Scientist: The target is arsenate reductase from Actinomycetes, possibly just one domain of it, and the binder is a nanobody.

Target sequence: MEIWHNPRCSKSRAAKQRLDDEGVEYTERRYLDDAPTAEELDHVLTLLGKEPWEIARTKEPAYPKLLEQDRAKWIAHMVANPSLIERPIIIDGDSAHIER

Starting nanobody: QVQLVESGGGLVQVGGSLRLSCVVSGSVSNIILVGWYRQAPGKRREMVADILANGFLDYAGSVKGRFTISRDNAKKTSYLQMNNVKPEDTGVYYCRLLTLDDYWGQGTQVTVSS

Predicted structure:
Amino acid sequence: MEIWHNPRCSKSRAAKQRLDDEGVEYTERRYLDDAPTAEELDHVLTLLGKEPWEIARTKEPAYPKLLEQDRAKWIAHMVANPSLIERPIIIDGDSAHIER
Amino acid sequence: QVQLVESGGGLVQVGGSLRLSCVVSGSVSNIILVGWYRQAPGKRREMVADILANGFLDYAGSVKGRFTISRDNAKKTSYLQMNNVKPEDTGVYYCRLLTLDDYWGQGTQVTVSS
Repeated sequence: MEIWHNPRCSKSRAAKQRLDDEGVEYTERRYLDDAPTAEELDHVLTLLGKEPWEIARTKEPAYPKLLEQDRAKWIAHMVANPSLIERPIIIDGDSAHIER
Repeated sequence: QVQLVESGGGLVQVGGSLRLSCVVSGSVSNIILVGWYRQAPGKRREMVADILANGFLDYAGSVKGRFTISRDNAKKTSYLQMNNVKPEDTGVYYCRLLTLDDYWGQGTQVTVSS
């Protein structure tokens, strides 16, 4: 199990606390400091069943409102600007969800 | 007042080479992609090559292995190196700069002759 964690986000802290309370072993990914590769984000999006623009934080300064909806272009932009990625993301084997 | 100016177009023989340049004037920030697009008469404008935000290069299948996109950030210039050109490469070539706004050049004609 892996959590893509932002310690400055209350929802991300709550999700981490839930995993700790449940006694689950998990890996913490500080995705803002250790950005995903394009392959990693593509895989996580596949597990979420989402296109990248569906999980992009629209109020971020880097939000690319004129970029056409092309999966590869959005992934490239989001790995270069990881603050765009909605968090936290819980990845458990072959499944994932955004916990809000 | 961002402006994009293409140059280097012209007549080239089949199998030949041509290098296009696009100079950006004005102040630019938050670059999302830099690209080259083309339009043949009676056809839609199509992507030829993009430099994506993470530095990855994306090419149209029809030009892969023959064309190379590059950028010189100090000169605020992008390049399209066109090698082994074919008649189907004939068209008007436009440079694109996507930031929070979408900028296009006026285009430069490339004509491939036998």

Where is the site?

Colleague: It centers on a target loop, roughly Pro61 to Asp70, and the helix that follows. Numbering runs sequentially along each chain, without an antibody scheme. All structures and binding verdicts here come from computation rather than measurement. Each mutant is compared with the baseline, the best design so far.

Scientist: Should I expect changing the binder's Asp50 to Glu, in CDR2, to boost binding?

Colleague: Yes, a boost is predicted. Both acids form a salt bridge with the target's Lys73, and Glu also comes near the like-charged target Glu68, so the contacts don't explain the gain. Glu50 joins the baseline.

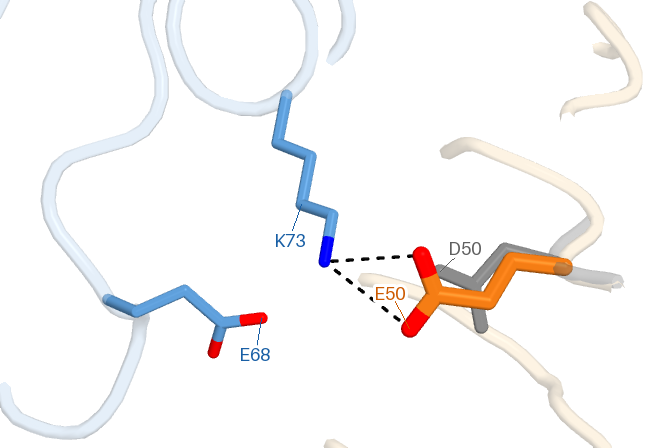
Asp50 to Glu beside target Glu68 and Lys73, with the old side chain gray, the new one orange and target residues blue. Here and below, any dashes link polar atoms that lie close in one sampled model; the text goes by what most predictions agree on, which may be fewer bonds.

Scientist: Tell me plainly whether Leu33 to Phe in CDR1, with Asp102 to Phe in CDR3, helps or harms binding.

Colleague: It harms predicted binding badly, leaving no reliable placement on the target. Leu33 only grazes the target's Leu67 and Lys73, and Asp102 its Leu66. A ring may not fit, but neither substitution can be singled out.

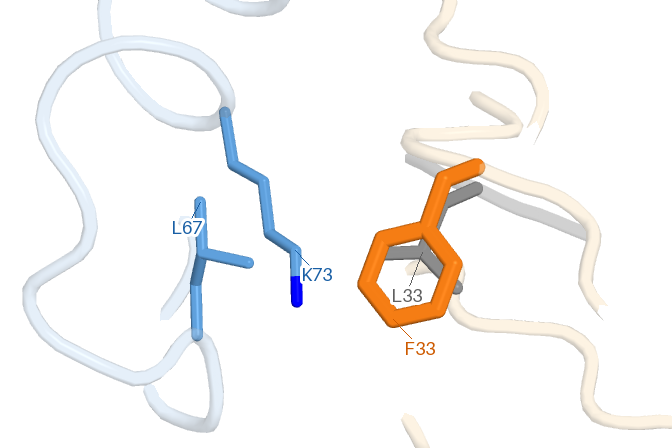
Leu33 to Phe, with target Leu67 and Lys73.

Scientist: Is the Arg96 to Ser mutant, in CDR3, predicted to be the better binder?

Colleague: No, it is predicted to be far worse, with no trustworthy pose. Arg96 forms a salt bridge with the target's Glu68. Short, neutral Ser cannot, which suggests that this charge pair anchors the loop.

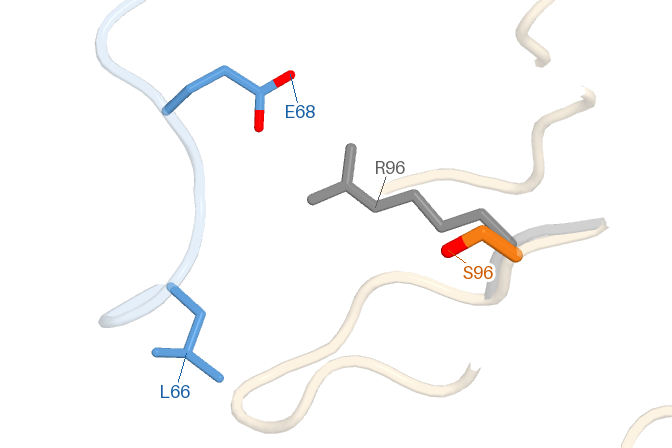
Arg96 to Ser, laid onto the baseline pose, with target Leu66 and Glu68.

Scientist: Assess whether Glu50 to Tyr with Asn54 to Tyr, both in CDR2, damages binding.

Colleague: It does; predicted binding suffers severely, and the complex becomes uncertain. The mutant gives up the acid paired with the target's Lys73 and enlarges the residue resting on its Ala76. Either could be responsible.

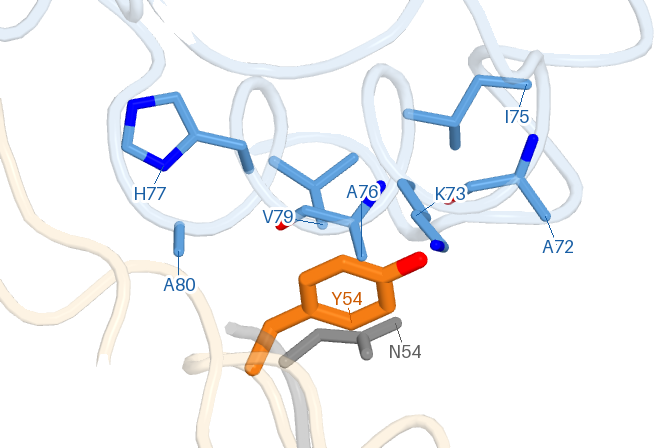
Asn54 to Tyr, laid onto the baseline pose, with target residues including Lys73, Ala76, Val79 and Ala80.

Scientist: If we change only Asn54 to Leu, do we lose affinity?

Colleague: No, we are predicted to gain it. Asn rests on the target's Ala76, whereas Leu lies against Val79 and Ala80 further along the helix. The binder's Ala53 also shifts from target His77 to Ala76. A greasy side chain probably suits this nonpolar patch better than an amide. Leu54 is carried forward.

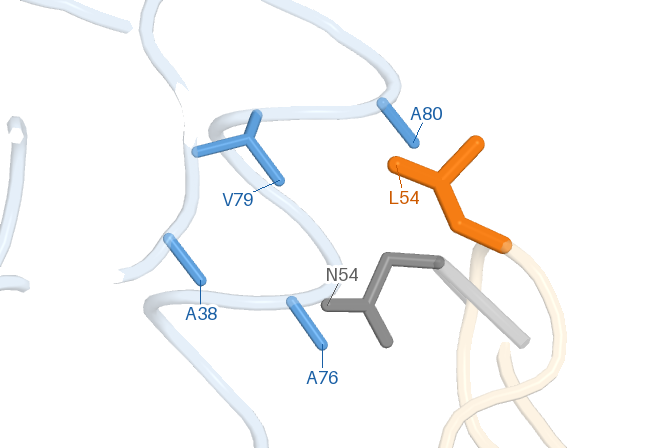
Asn54 to Leu, with target Ala38, Ala76, Val79 and Ala80.

Scientist: Would Phe56 to Val, also in CDR2, disrupt binding?

Colleague: Yes, modelled binding is heavily disrupted. In this baseline the ring leans on the target's Ala38, while Val holds no lasting contact, and the binder's Ala53 loses target Ala76. Val is hydrophobic too, but seems too short to reach.

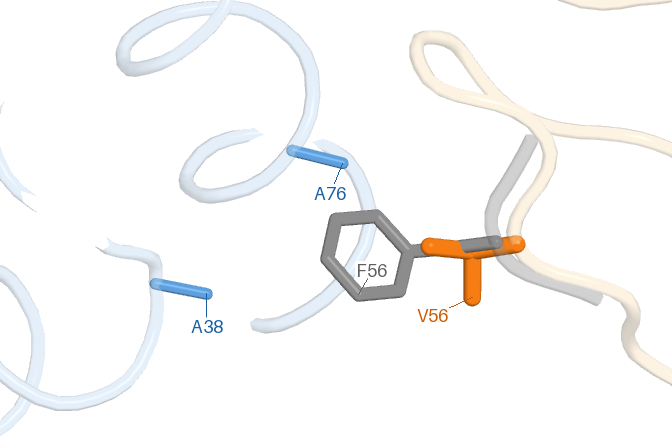
Phe56 to Val, with target Ala38 and Ala76.

Scientist: Should I expect Glu50 to Trp to strengthen binding?

Colleague: No, expect a steep decline, with no dependable pose. Trp cannot keep the salt bridge to the target's Lys73, and its bulk may add to the trouble.

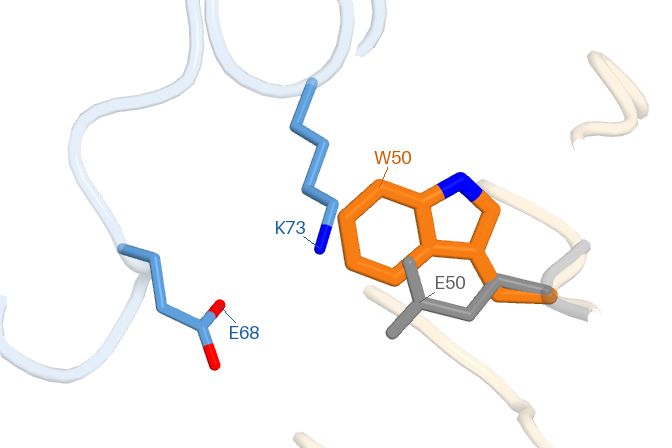
Glu50 to Trp, laid onto the baseline pose, with target Glu68 and Lys73.

Scientist: Does Leu54 to Phe help or harm?

Colleague: It harms predicted binding. Both side chains touch the target's Val79 and Ala80, so the contacts alone don't explain it. Perhaps a flat, rigid ring fits there less snugly than branched Leu.

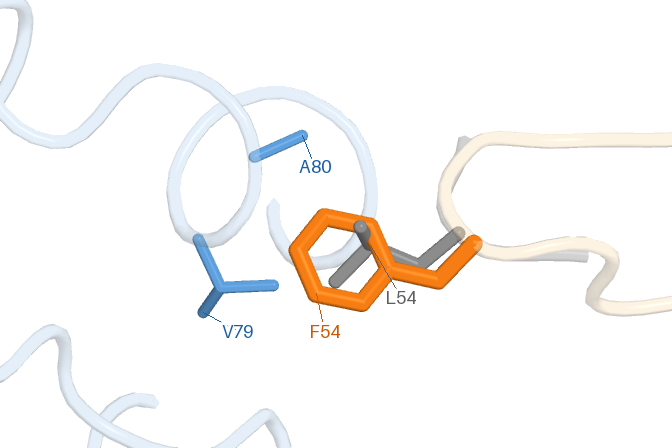
Leu54 to Phe, with target Val79 and Ala80.

Scientist: Is a mutant with Leu52 to Met in CDR2 and Asp102 to Glu predicted to bind better?

Colleague: Yes, it is predicted better. Met keeps Leu's contacts with the target's Lys73 and Ala76 and adds His77. The binder's Phe56 gains target Ala72 and Lys73, and its Asp58 settles against Lys73, although its Ala53 loses Ala76. Glu102 sits near the like-charged target Glu68, where Asp only brushes Leu66. Flexible Met may let CDR2 nestle against the helix, but the credit can't be divided. Both substitutions enter the baseline.

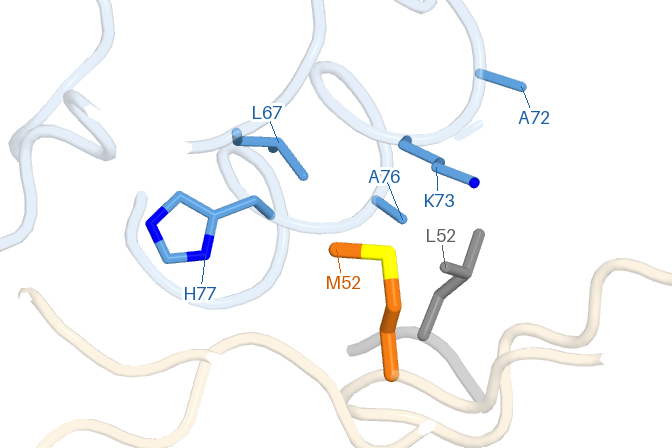
Leu52 to Met, with target Leu67, Ala72, Lys73, Ala76 and His77.

Scientist: Assess whether Leu54 to Asp with Arg96 to Val damages binding.

Colleague: It does; predicted binding falls sharply, and no convincing complex emerges. The pair removes both Leu's packing against the target's Val79 and Ala80 and the salt bridge to its Glu68. Given the Ser mutant, losing Arg96 might be enough, but this pair can't show that.

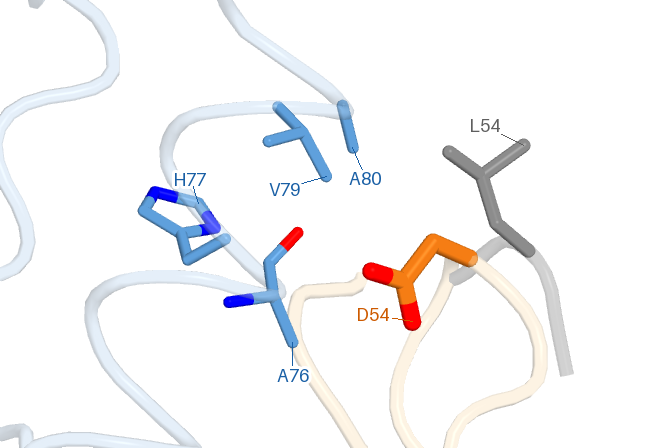
Leu54 to Asp, laid onto the baseline pose, with target Ala76, His77, Val79 and Ala80.

Scientist: If we return Glu50 to Asp, do we lose affinity?

Colleague: No, predicted affinity is about the same. Asp keeps the salt bridge to the target's Lys73 and also presses against that residue. It comes near target Glu68, while the binder's Glu102 no longer does. Glu's earlier edge doesn't show in this background, so charge seems to matter more than length. The baseline keeps Glu50.

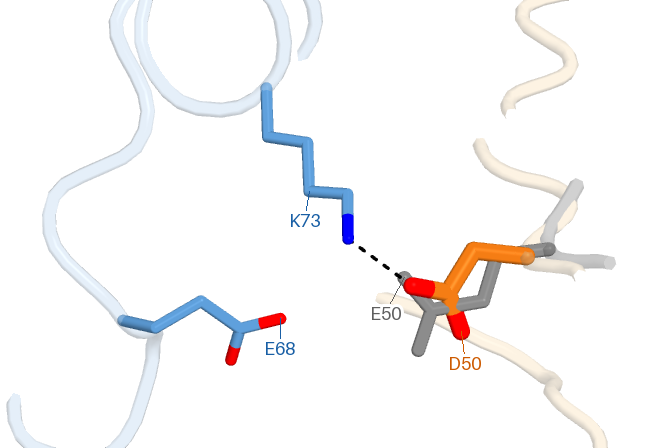
Glu50 to Asp, with target Glu68 and Lys73.

Scientist: Would Phe56 to Arg disrupt binding?

Colleague: Yes, the predicted loss is large. Phe now covers the target's Ala72, Lys73 and Ala76, whereas Arg merely skims the two alanines. The binder's Met52, Leu54 and Asp58 also lose target His77, Val79 and Lys73, respectively. A positive charge is probably a poor neighbor for Lys73, and the ring seems to steady the surrounding loop.

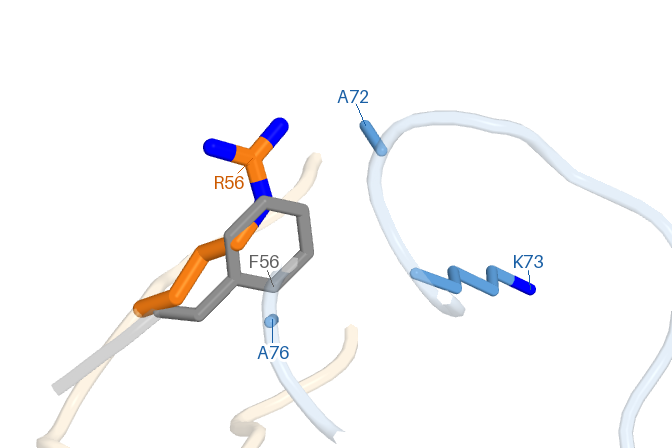
Phe56 to Arg, with target Ala72, Lys73 and Ala76.

Scientist: Should I expect a boost from Leu98 to Ala with Leu100 to Tyr, both in CDR3?

Colleague: No, expect a large drop, with the binder's position left in doubt. Leu98 nestles against the target's Leu66 and Leu67, while Leu100 lightly touches its Pro61, Tyr63, Lys65 and Leu66. Ala would strip away hydrophobic packing, but Tyr could also be at fault.

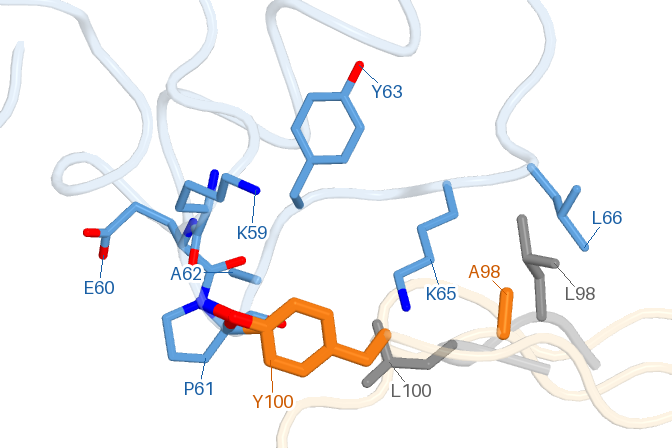
Leu98 to Ala and Leu100 to Tyr, with target residues including Pro61, Tyr63, Lys65 and Leu66.

Scientist: Tell me whether Arg96 to Trp with Leu100 to Phe helps or harms.

Colleague: It harms predicted binding greatly, and no credible pose remains. The target's Glu68 again loses its charged partner, which is a plausible cause. That prevents a separate verdict on Phe100, which replaces a light contact with the target loop.

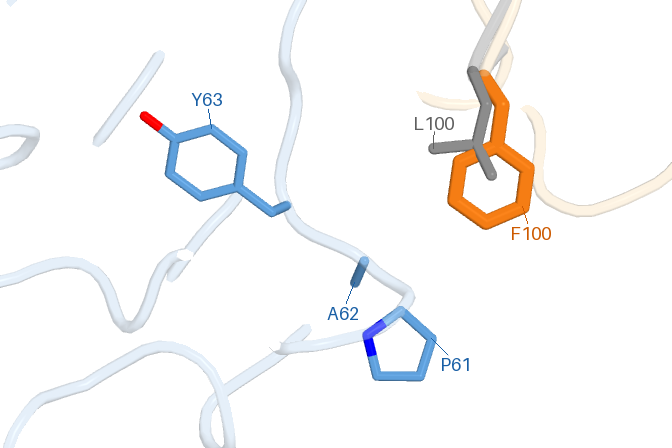
Leu100 to Phe, laid onto the baseline pose, with target Pro61, Ala62 and Tyr63.

Scientist: Is the mutant with Phe56 to Tyr and Leu100 to Gly predicted to be the better binder?

Colleague: No, it is predicted to be much worse and can't be placed with confidence. Tyr adds a hydroxyl to the ring lying on the target's Ala72, Lys73 and Ala76. Gly removes a side chain beside the target loop and may loosen CDR3. Either or both could matter.

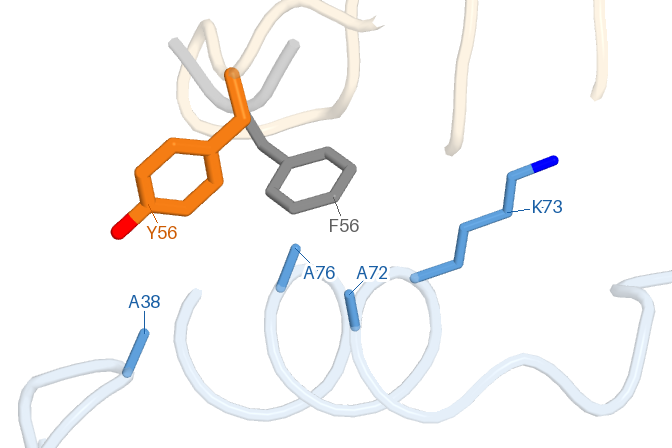
Phe56 to Tyr, with target Ala38, Ala72, Lys73 and Ala76.

Scientist: Assess whether Glu50 to Gln damages binding.

Colleague: It does; computed binding suffers greatly. The salt bridge to the target's Lys73 dwindles to a glancing contact. Gln has nearly Glu's shape but no charge, so this is the clearest sign that the negative charge is what counts.

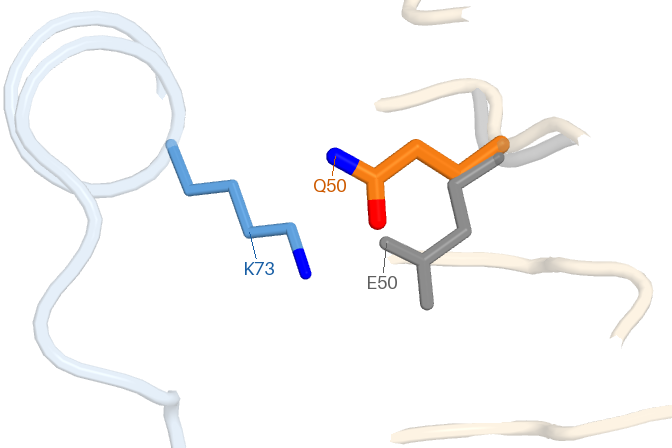
Glu50 to Gln, with target Lys73.

Scientist: If we change Phe56 to Lys, do we lose affinity?

Colleague: Yes, predicted affinity falls a long way. Like Arg, Lys gives up the ring's contact with the target's Lys73 and only grazes its Ala72 and Ala76. The same neighboring contacts vanish too. A flexible, charged chain apparently can't replace a broad nonpolar face.

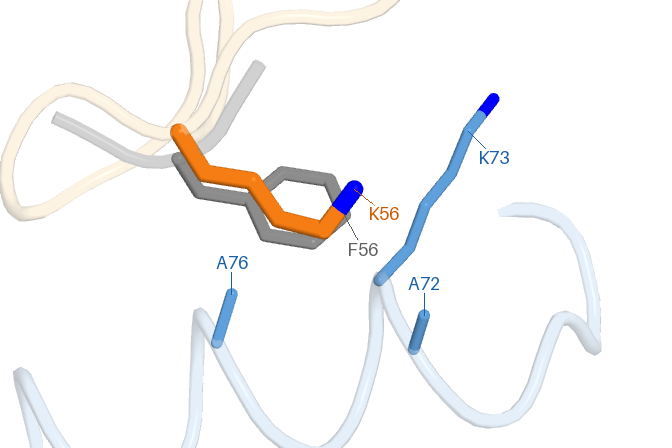
Phe56 to Lys, with target Ala72, Lys73 and Ala76.

Scientist: Would Leu54 to Asp on its own disrupt binding?

Colleague: Yes, predicted binding weakens, though less than when Arg96 changes with it. Asp leaves the target's Val79 and Ala80 and hardly reaches its Ala76. The binder's Met52 loses target His77, and its Phe56 loses Ala76. A short acid likely has little to offer this nonpolar patch.

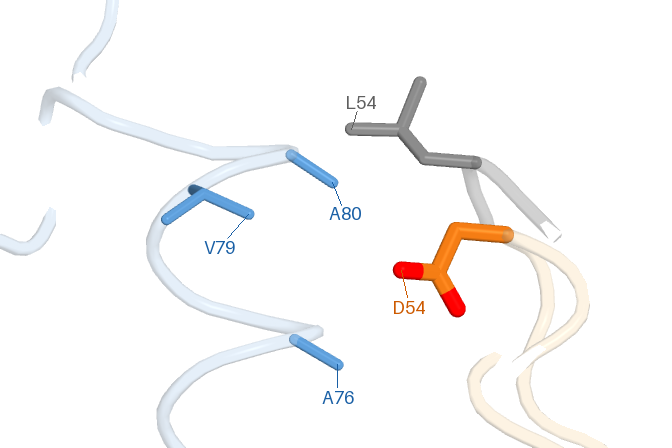
Leu54 to Asp, with target Ala76, Val79 and Ala80.

Scientist: Which design comes out best overall?

Colleague: The one with Asp50 to Glu, Leu52 to Met, Asn54 to Leu and Asp102 to Glu. It is predicted to bind far better than the starting nanobody, with a confidently modelled interface.

Final sequence: QVQLVESGGGLVQVGGSLRLSCVVSGSVSNIILVGWYRQAPGKRREMVAEIMALGFLDYAGSVKGRFTISRDNAKKTSYLQMNNVKPEDTGVYYCRLLTLDEYWGQGTQVTVSS

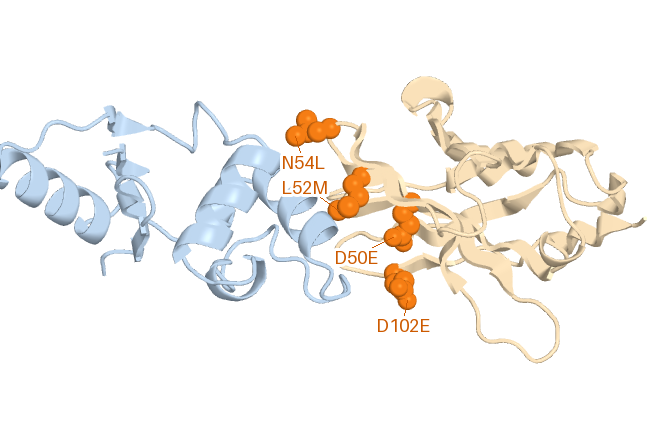
The whole final complex, with the target pale blue, the binder pale orange and side chains that differ from the start as orange spheres.

Scientist: So what does this target want from a binder?

Colleague: The predictions favor two charge pairs surrounded by nonpolar packing. Binder position 50 needs an acid, Glu or Asp, for the target's Lys73, which also pairs with the binder's Asp58 in the final model. The binder's Arg96 should stay opposite the target's Glu68.

Along the target helix, they favor the binder's Phe56 over Ala72, Lys73 and Ala76, and its Leu54 against Val79 and Ala80. The binder's Met52 reaches target His77, though its benefit is only seen together with Glu102. The binder's Ile32 covers target Pro64, Leu67 and His77, and its Leu98 covers Leu66 and Leu67. Both look worth keeping hydrophobic, but neither is tested alone.

The predictions argue against removing the charge at binder position 50 or 96, putting a small or positive side chain at 56, and replacing Leu54 with an acid or a bulkier ring.